Interviewer: How can a binder grip a surface that mixes hydrophobic side chains, which favor burial, with charges and backbone groups that need polar partners? That is the problem at this site on the acyl-CoA thioesterase YciA from Hyphomicrobiales.

The target sequence is: MTDSQVTDSQVTDTHVHAPLSNDAGPKGDLCIRTLAMPADTNANGDIFGGWLLSQMDLGGGVFASKVAKSRTVTVAIDAMNFRKAVNVGDLVSVHANLVRIGRTSITVHLEAWVLRRREQQSILVTDGNFTYVSIDEQGHPQPIQRDGATIET

The starting 92-residue minibinder is: MSAKERAKRIIEEALKGVKDPEFAFEGRESVTVFVFLEDGSTLFIFWWRKKLRISKLSPDGSSEVLEEVEDISRKEFFEILKKLKNLKVIKR

Computed backbone of the complex, before any changes:
């Protein structure tokens, strides 16, 4: 039972009503949680997609820097799925999963979830793969130490 | 035609179908720009170590490098970007 708070009332037994086989909440480490603000919207109140990608990139960068134990730069983005828009007042959460560590690079799968104002459950709005490269003090690529990391399969 | 001139043309053509607005994220080491196009694709414009790369992210999530330009300063890179009139630059 996580502390991220039961959205259901305590008067109903959530374990009985939620067929958890289809409820895939966020996967990966929480990296960013922020509110989508009016300054990030068009006149209709729609949050700009570029703003959301910036939040994902920032979160992924923090995650990648911890893995690489270095500063990193974003070098590629692919496998994006743009599922739903972000609205003003949405609580945006970015979650990161390690996909692959190469010699100088780290590929991270990022999920952006929103909790709509007045709603009880988060929804997945965008996900994709972001690739970062470890850099040294001069900004050049450098090898990543692969101490015991288990990638995949 | 030089890679620099091809890059300028790619950006100029993209402007014909740009969704509003565009974002640039300027860090100490690199600049990343996302340009959302009306056909559902996205240009990923990336500057790092005096190199410019333009990639197109298709709606299916795959990407393709369209152009790479060597020996471009940060200042020259932003001169190329001036065509993106609604560009928001966020420092990080």

Designer: Every structure and binding outcome here is computed, not measured. Initially, binder Pro21 and Phe23 rest against target Phe48, while binder Phe34 and Phe36 meet the target helix at Leu53. Phe44, Phe46 and Trp48, on the binder's third strand, cover the target strand from Val73 to Ala76.

Interviewer: The first trial combines the binder edits F23Y, F46K and G61F. What happens?

Designer: It comes out about level in the prediction, so the starting design stays. Tyr23 adds a hydrogen bond to target Asp40, and Phe61 adds packing around target Met80. Lys46 trades packing for a hydrogen bond to target Thr74's backbone, while binder Trp48 and Arg53 lose their bonds to the target backbone. Gains and losses may cancel.

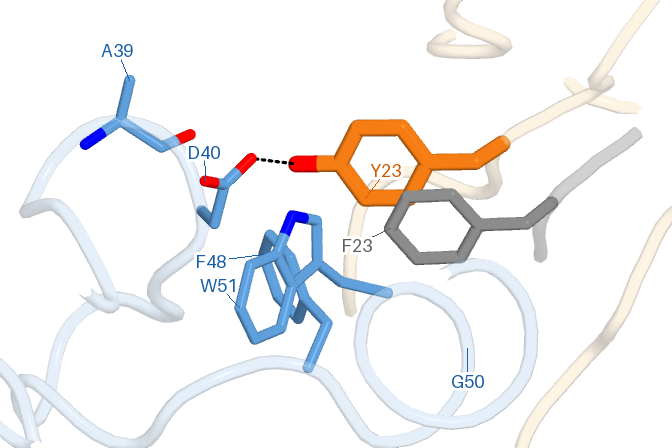
F23Y is shown near target Asp40, Phe48 and Trp51, with the old side chain gray, the new one orange and target residues blue. Each close-up shows one of several predicted models, with close polar atoms joined by dashes; the text goes by what most predictions agree on, which may be fewer bonds.

Interviewer: What about F34D, F44Y and L57V together?

Designer: They come out behind, with no reliable placement on the target. The original strand residues cover target Leu53 and Val75 through Ile77. Burying aspartate there could be costly, but no single edit can be blamed.

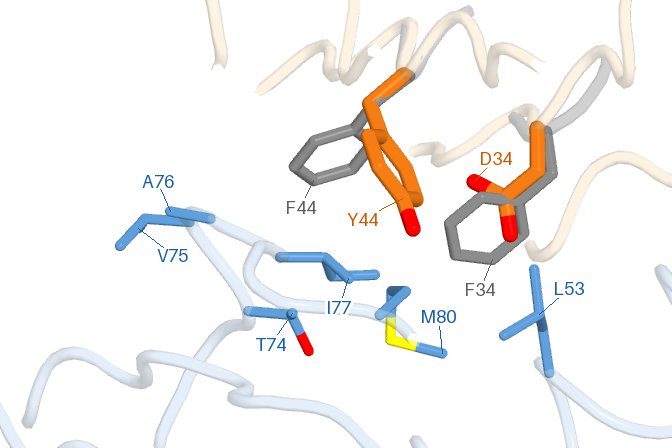
F34D and F44Y are overlaid on the earlier pose, near target Leu53, Val75 and Ile77.

Interviewer: And S30D, on the second strand?

Designer: The prediction puts it behind. Ser30 only grazes target Val73, and the variant's docking is uncertain. A charge may be unwelcome beside that hydrophobic side chain.

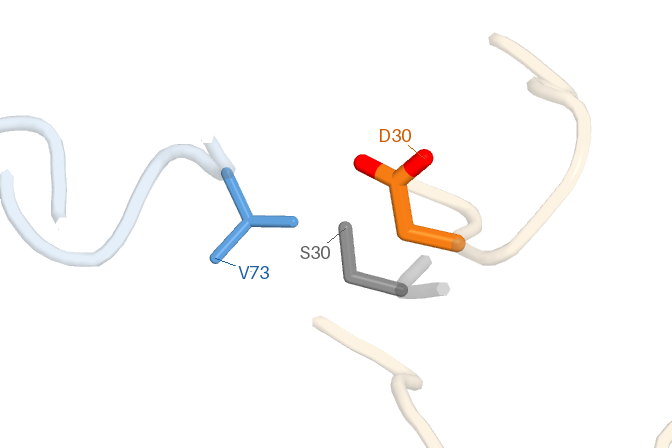
S30D is shown beside target Val73.

Interviewer: How does R53M fare, on the fourth strand?

Designer: It also comes out behind. Arg53 hydrogen-bonds to target Val75's backbone. Methionine's side chain cannot donate that bond, which may explain why no dependable pose emerges.

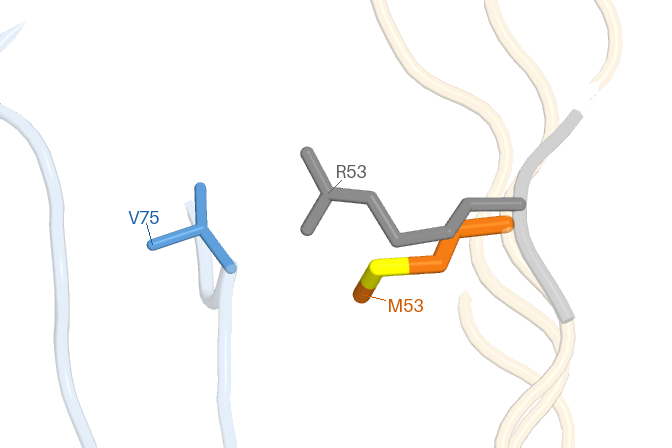
R53M is shown beside target Val75.

Interviewer: And S63Y, on the fifth strand?

Designer: That falls behind, without a clear binding pose. Ser63 lightly brushes target Ile77 and Asp78, where a bulky ring may not fit.

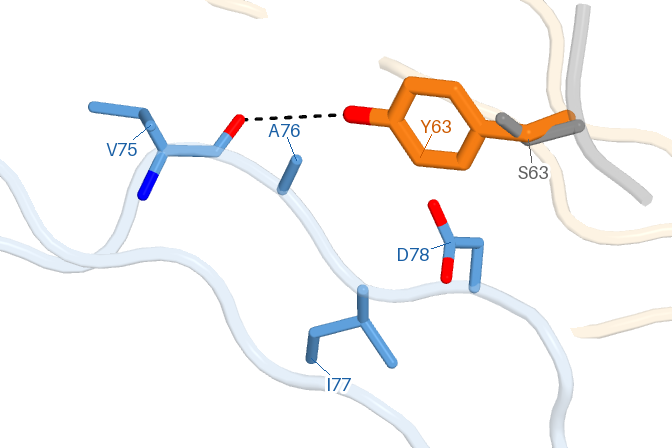
S63Y appears with target Val75 through Asp78.

Interviewer: What does L57Q do, on the fourth strand?

Designer: It comes out far ahead in the prediction and becomes the best design so far. Leu57 lies against target Ile77, whereas Gln57 contacts target Met80 and hydrogen-bonds to its backbone. The binder shifts: its Phe46 gains target Ala76 and Ile77, and its Phe25 gains target Asp57, though its Gly61 loses a backbone bond to target Ala79. Reaching Met80 may help seat the sheet better.

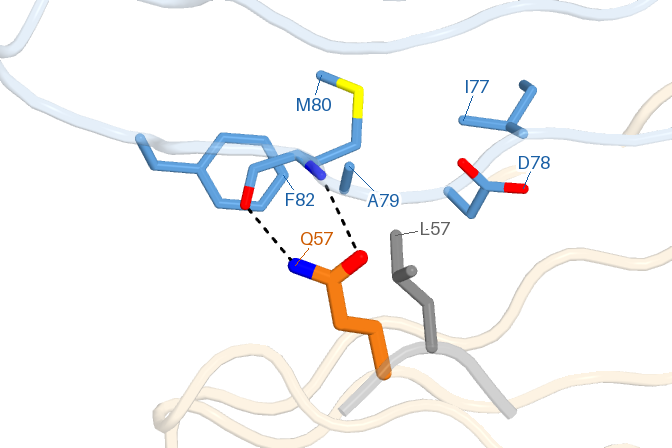
L57Q is shown with target Ile77, Met80 and Phe82.

Interviewer: With Gln57 carried forward, what about F46W?

Designer: It lands far behind. Phe46 now spans target Thr74 through Ile77, while the tryptophan variant has no convincing placement. The larger ring may disrupt a close fit.

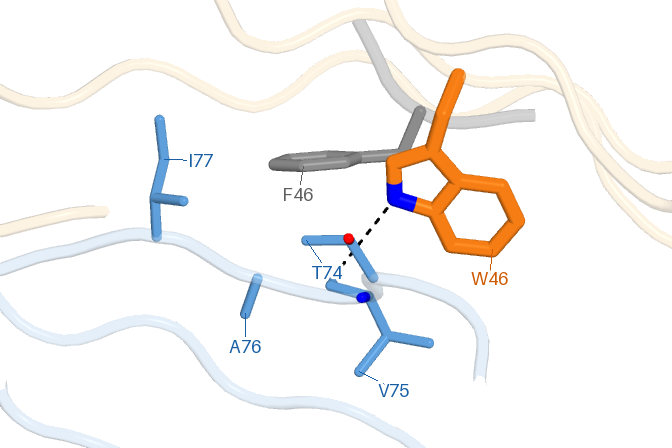
F46W appears beside target Thr74 through Ile77.

Interviewer: And R92Q, at the binder's tail?

Designer: The prediction places it far behind. Arg92 forms a salt bridge with target Asp57 in the starting design, but has no persistent contact in the best design so far. Gln92 has none either. The pose moves, but the contacts don't explain the loss.

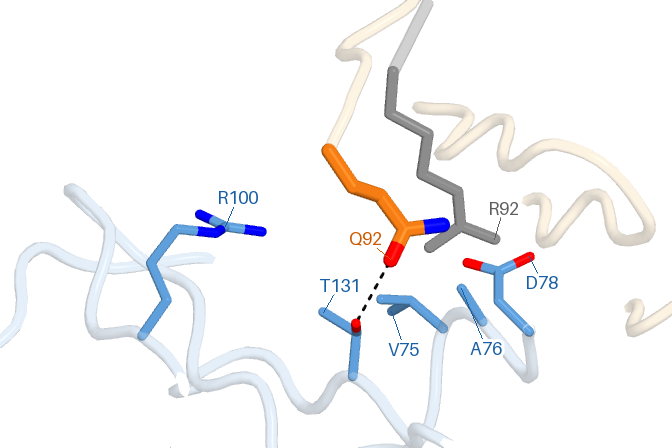
R92Q is shown with the old binder overlaid on the new pose, alongside target Asp78, Arg100 and Thr131.

Interviewer: What comes of F23L, on the first strand?

Designer: It comes out far behind, with its docking unresolved. Phe23 nestles against target Phe48, Gly50 and Trp51. Since tyrosine appears tolerated in the earlier combination, this aromatic patch probably prefers a ring.

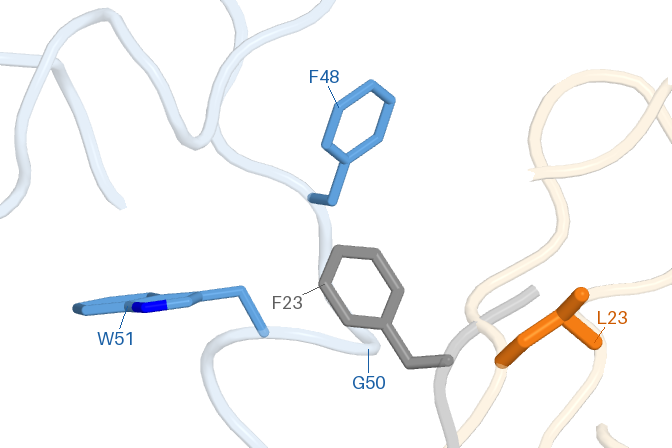
F23L is overlaid on the earlier pose, beside target Phe48, Gly50 and Trp51.

Interviewer: How about F44W?

Designer: That ends up far behind too. Phe44 touches target Ile77, and tryptophan leaves no trustworthy pose. Space may be limited, which would also fit the combined trial containing Tyr44.

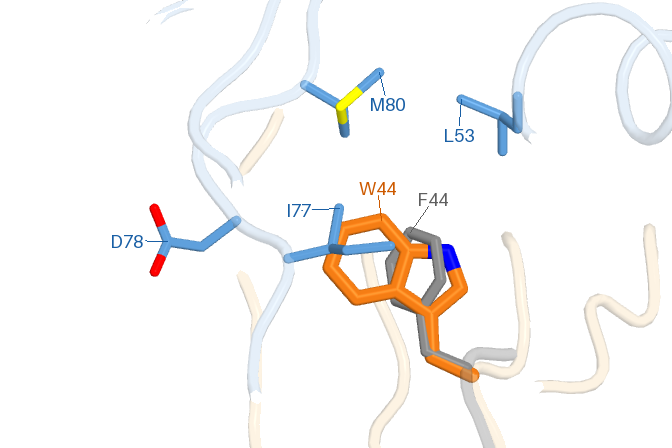
F44W is overlaid on the earlier pose, near target Leu53, Ile77 and Met80.

Interviewer: What happens with F25L, E29Q and Q57M together?

Designer: They come out ahead in the prediction, and all three are kept. Leu25, on the first strand, retains target Asp57 and Leu58 but loses Ser54. In the nearby loop, Gln29 gives up glutamate's salt bridge with target Arg71, but touches target Gly139 and hydrogen-bonds to Glu137's backbone. Met57 exchanges glutamine's hydrogen bond for broader packing against target Asp78, Met80 and Phe82. A flexible hydrophobic chain plausibly suits the latter two, but the edits' contributions cannot be separated.

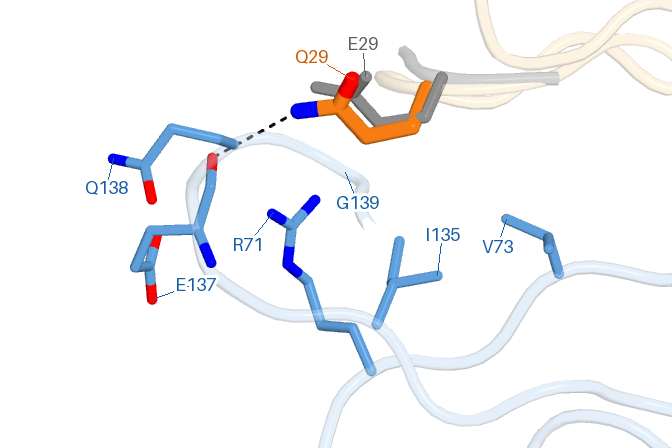
E29Q appears with target Arg71, Ile135, Glu137 and Gly139.

Interviewer: And F46K on its own?

Designer: It comes out behind. Lys46 keeps target Thr74 and Val75 but loses Ala76 and Ile77, and binder Arg53 loses its bond to Val75's backbone. Extra packing by binder Phe44 and Met57 apparently cannot replace the flat ring's coverage.

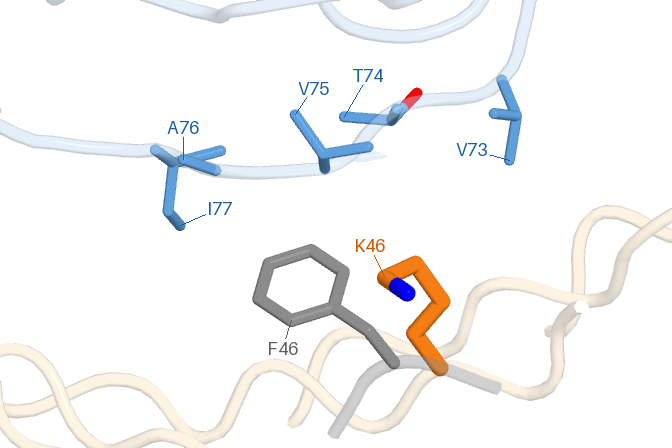
F46K is shown along target Val73 through Ile77.

Interviewer: What about D20E, in the loop before the first strand?

Designer: The prediction puts it ahead, and it is carried forward. Both residues touch target Phe48, but Glu20 also hydrogen-bonds to the backbone of target Gly49 and Gly50. Its extra methylene probably lets the carboxylate reach amide groups at the start of that helix. Binder Gly61 and Ser63 gain backbone hydrogen bonds to target Met80 and Asp78, respectively, though some packing is lost elsewhere.

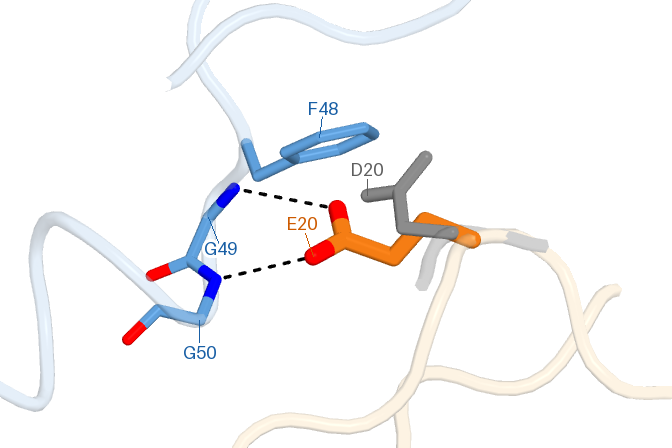
D20E appears beside target Phe48, Gly49 and Gly50.

Interviewer: How does F36T fare, on the second strand?

Designer: It drops far behind. Phe36 covers target Gly49, Leu53 and Phe82, whereas Thr36 hydrogen-bonds to target Gly50's backbone. Binder Ser63 also loses its hold on target Ile77 and Asp78. The new bond and some added packing elsewhere seem poor compensation for the ring.

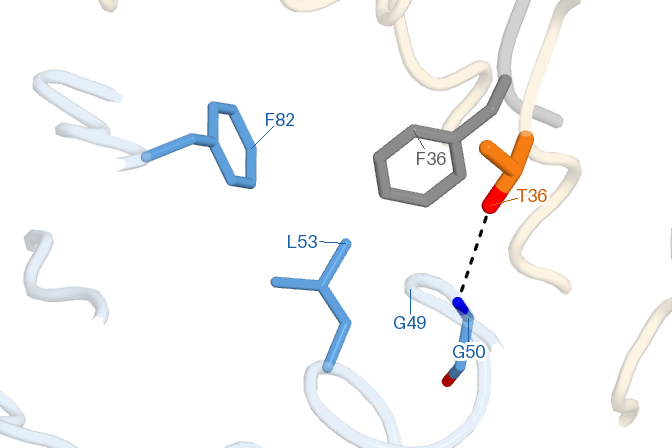
F36T is shown with target Gly49, Gly50, Leu53 and Phe82.

Interviewer: And R49D, in the loop after the third strand?

Designer: It comes out ahead and becomes the best design so far. Arg49 by now touches only target Gly139. Asp49 contacts the target loop from Gly139 through Pro141 and hydrogen-bonds to His140, suggesting that a short acceptor suits this spot.

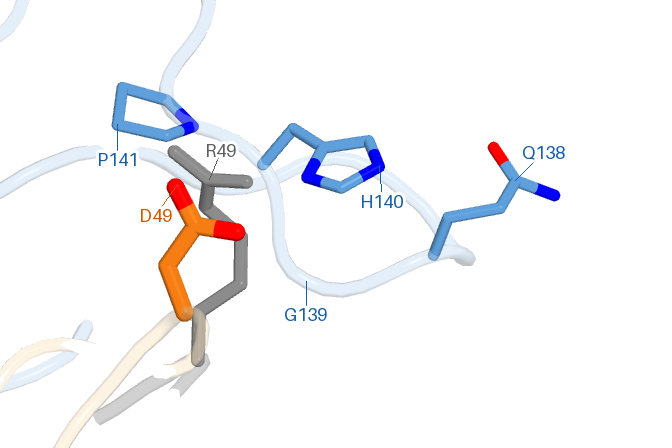
R49D appears beside target Gln138 through Pro141.

Interviewer: What does S63D do?

Designer: It falls far behind in the prediction, with no credible pose. Ser63 hydrogen-bonds to target Ile77's backbone and, through its own backbone, to target Asp78. Aspartate lacks the hydroxyl donor and may repel Asp78. Taken with the tyrosine trial, this suggests a need for something small and neutral.

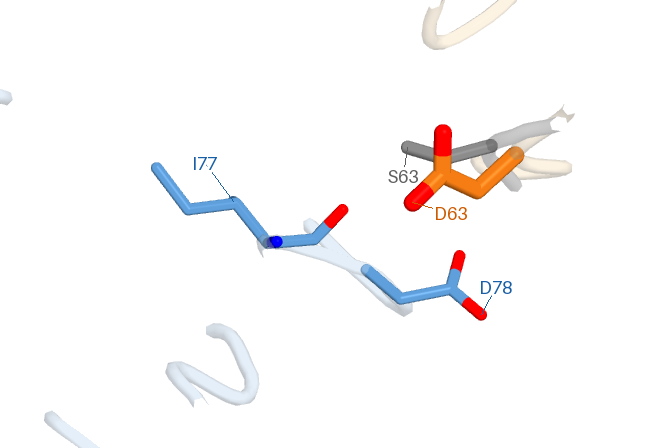
S63D is overlaid on the earlier pose, beside target Ile77 and Asp78.

Interviewer: Which design is best overall?

Designer: The one carrying D20E, F25L, E29Q, R49D and L57M, the last by way of glutamine. It comes out far ahead of the start, with a confidently predicted interface.

Its sequence is: MSAKERAKRIIEEALKGVKEPEFALEGRQSVTVFVFLEDGSTLFIFWWDKKLRISKMSPDGSSEVLEEVEDISRKEFFEILKKLKNLKVIKR

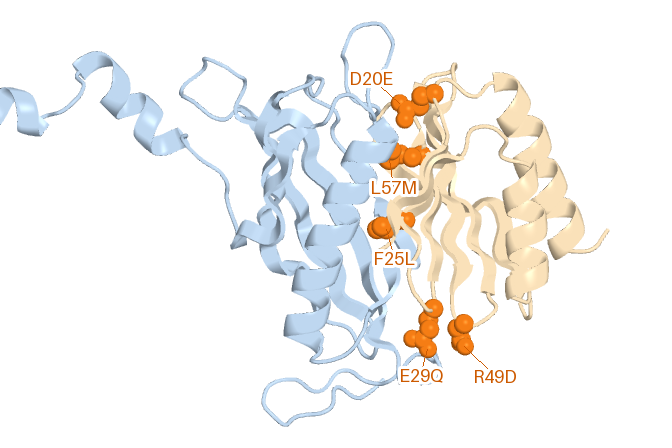
The final complex shows the target in pale blue and the binder in pale orange, with side chains that differ from the start as orange spheres.

Interviewer: So what does this target want from a binder?

Designer: The predictions favor an aromatic core of the proper size. Binder Phe23 meets target Phe48 and Trp51, binder Phe34, Phe36 and Phe44 gather around target Leu53, and binder Phe46 covers target Thr74 through Ile77. At binder position 57, they favor a flexible, uncharged side chain reaching target Met80.

Around that core, they favor well-placed hydrogen bonds: binder Glu20 to the start of the target helix, Arg53 and Ser63 to the target strand's backbone, Gln29 to target Arg71 and Glu137, and Asp49 to target His140.

They disfavor tryptophan at binder positions 44 and 46, giving up the ring at 23, 36 or 46, aspartate at 30 or 63, and bulk at 63. They also favor keeping binder Arg53 and Arg92, although the role of Arg92 remains unexplained.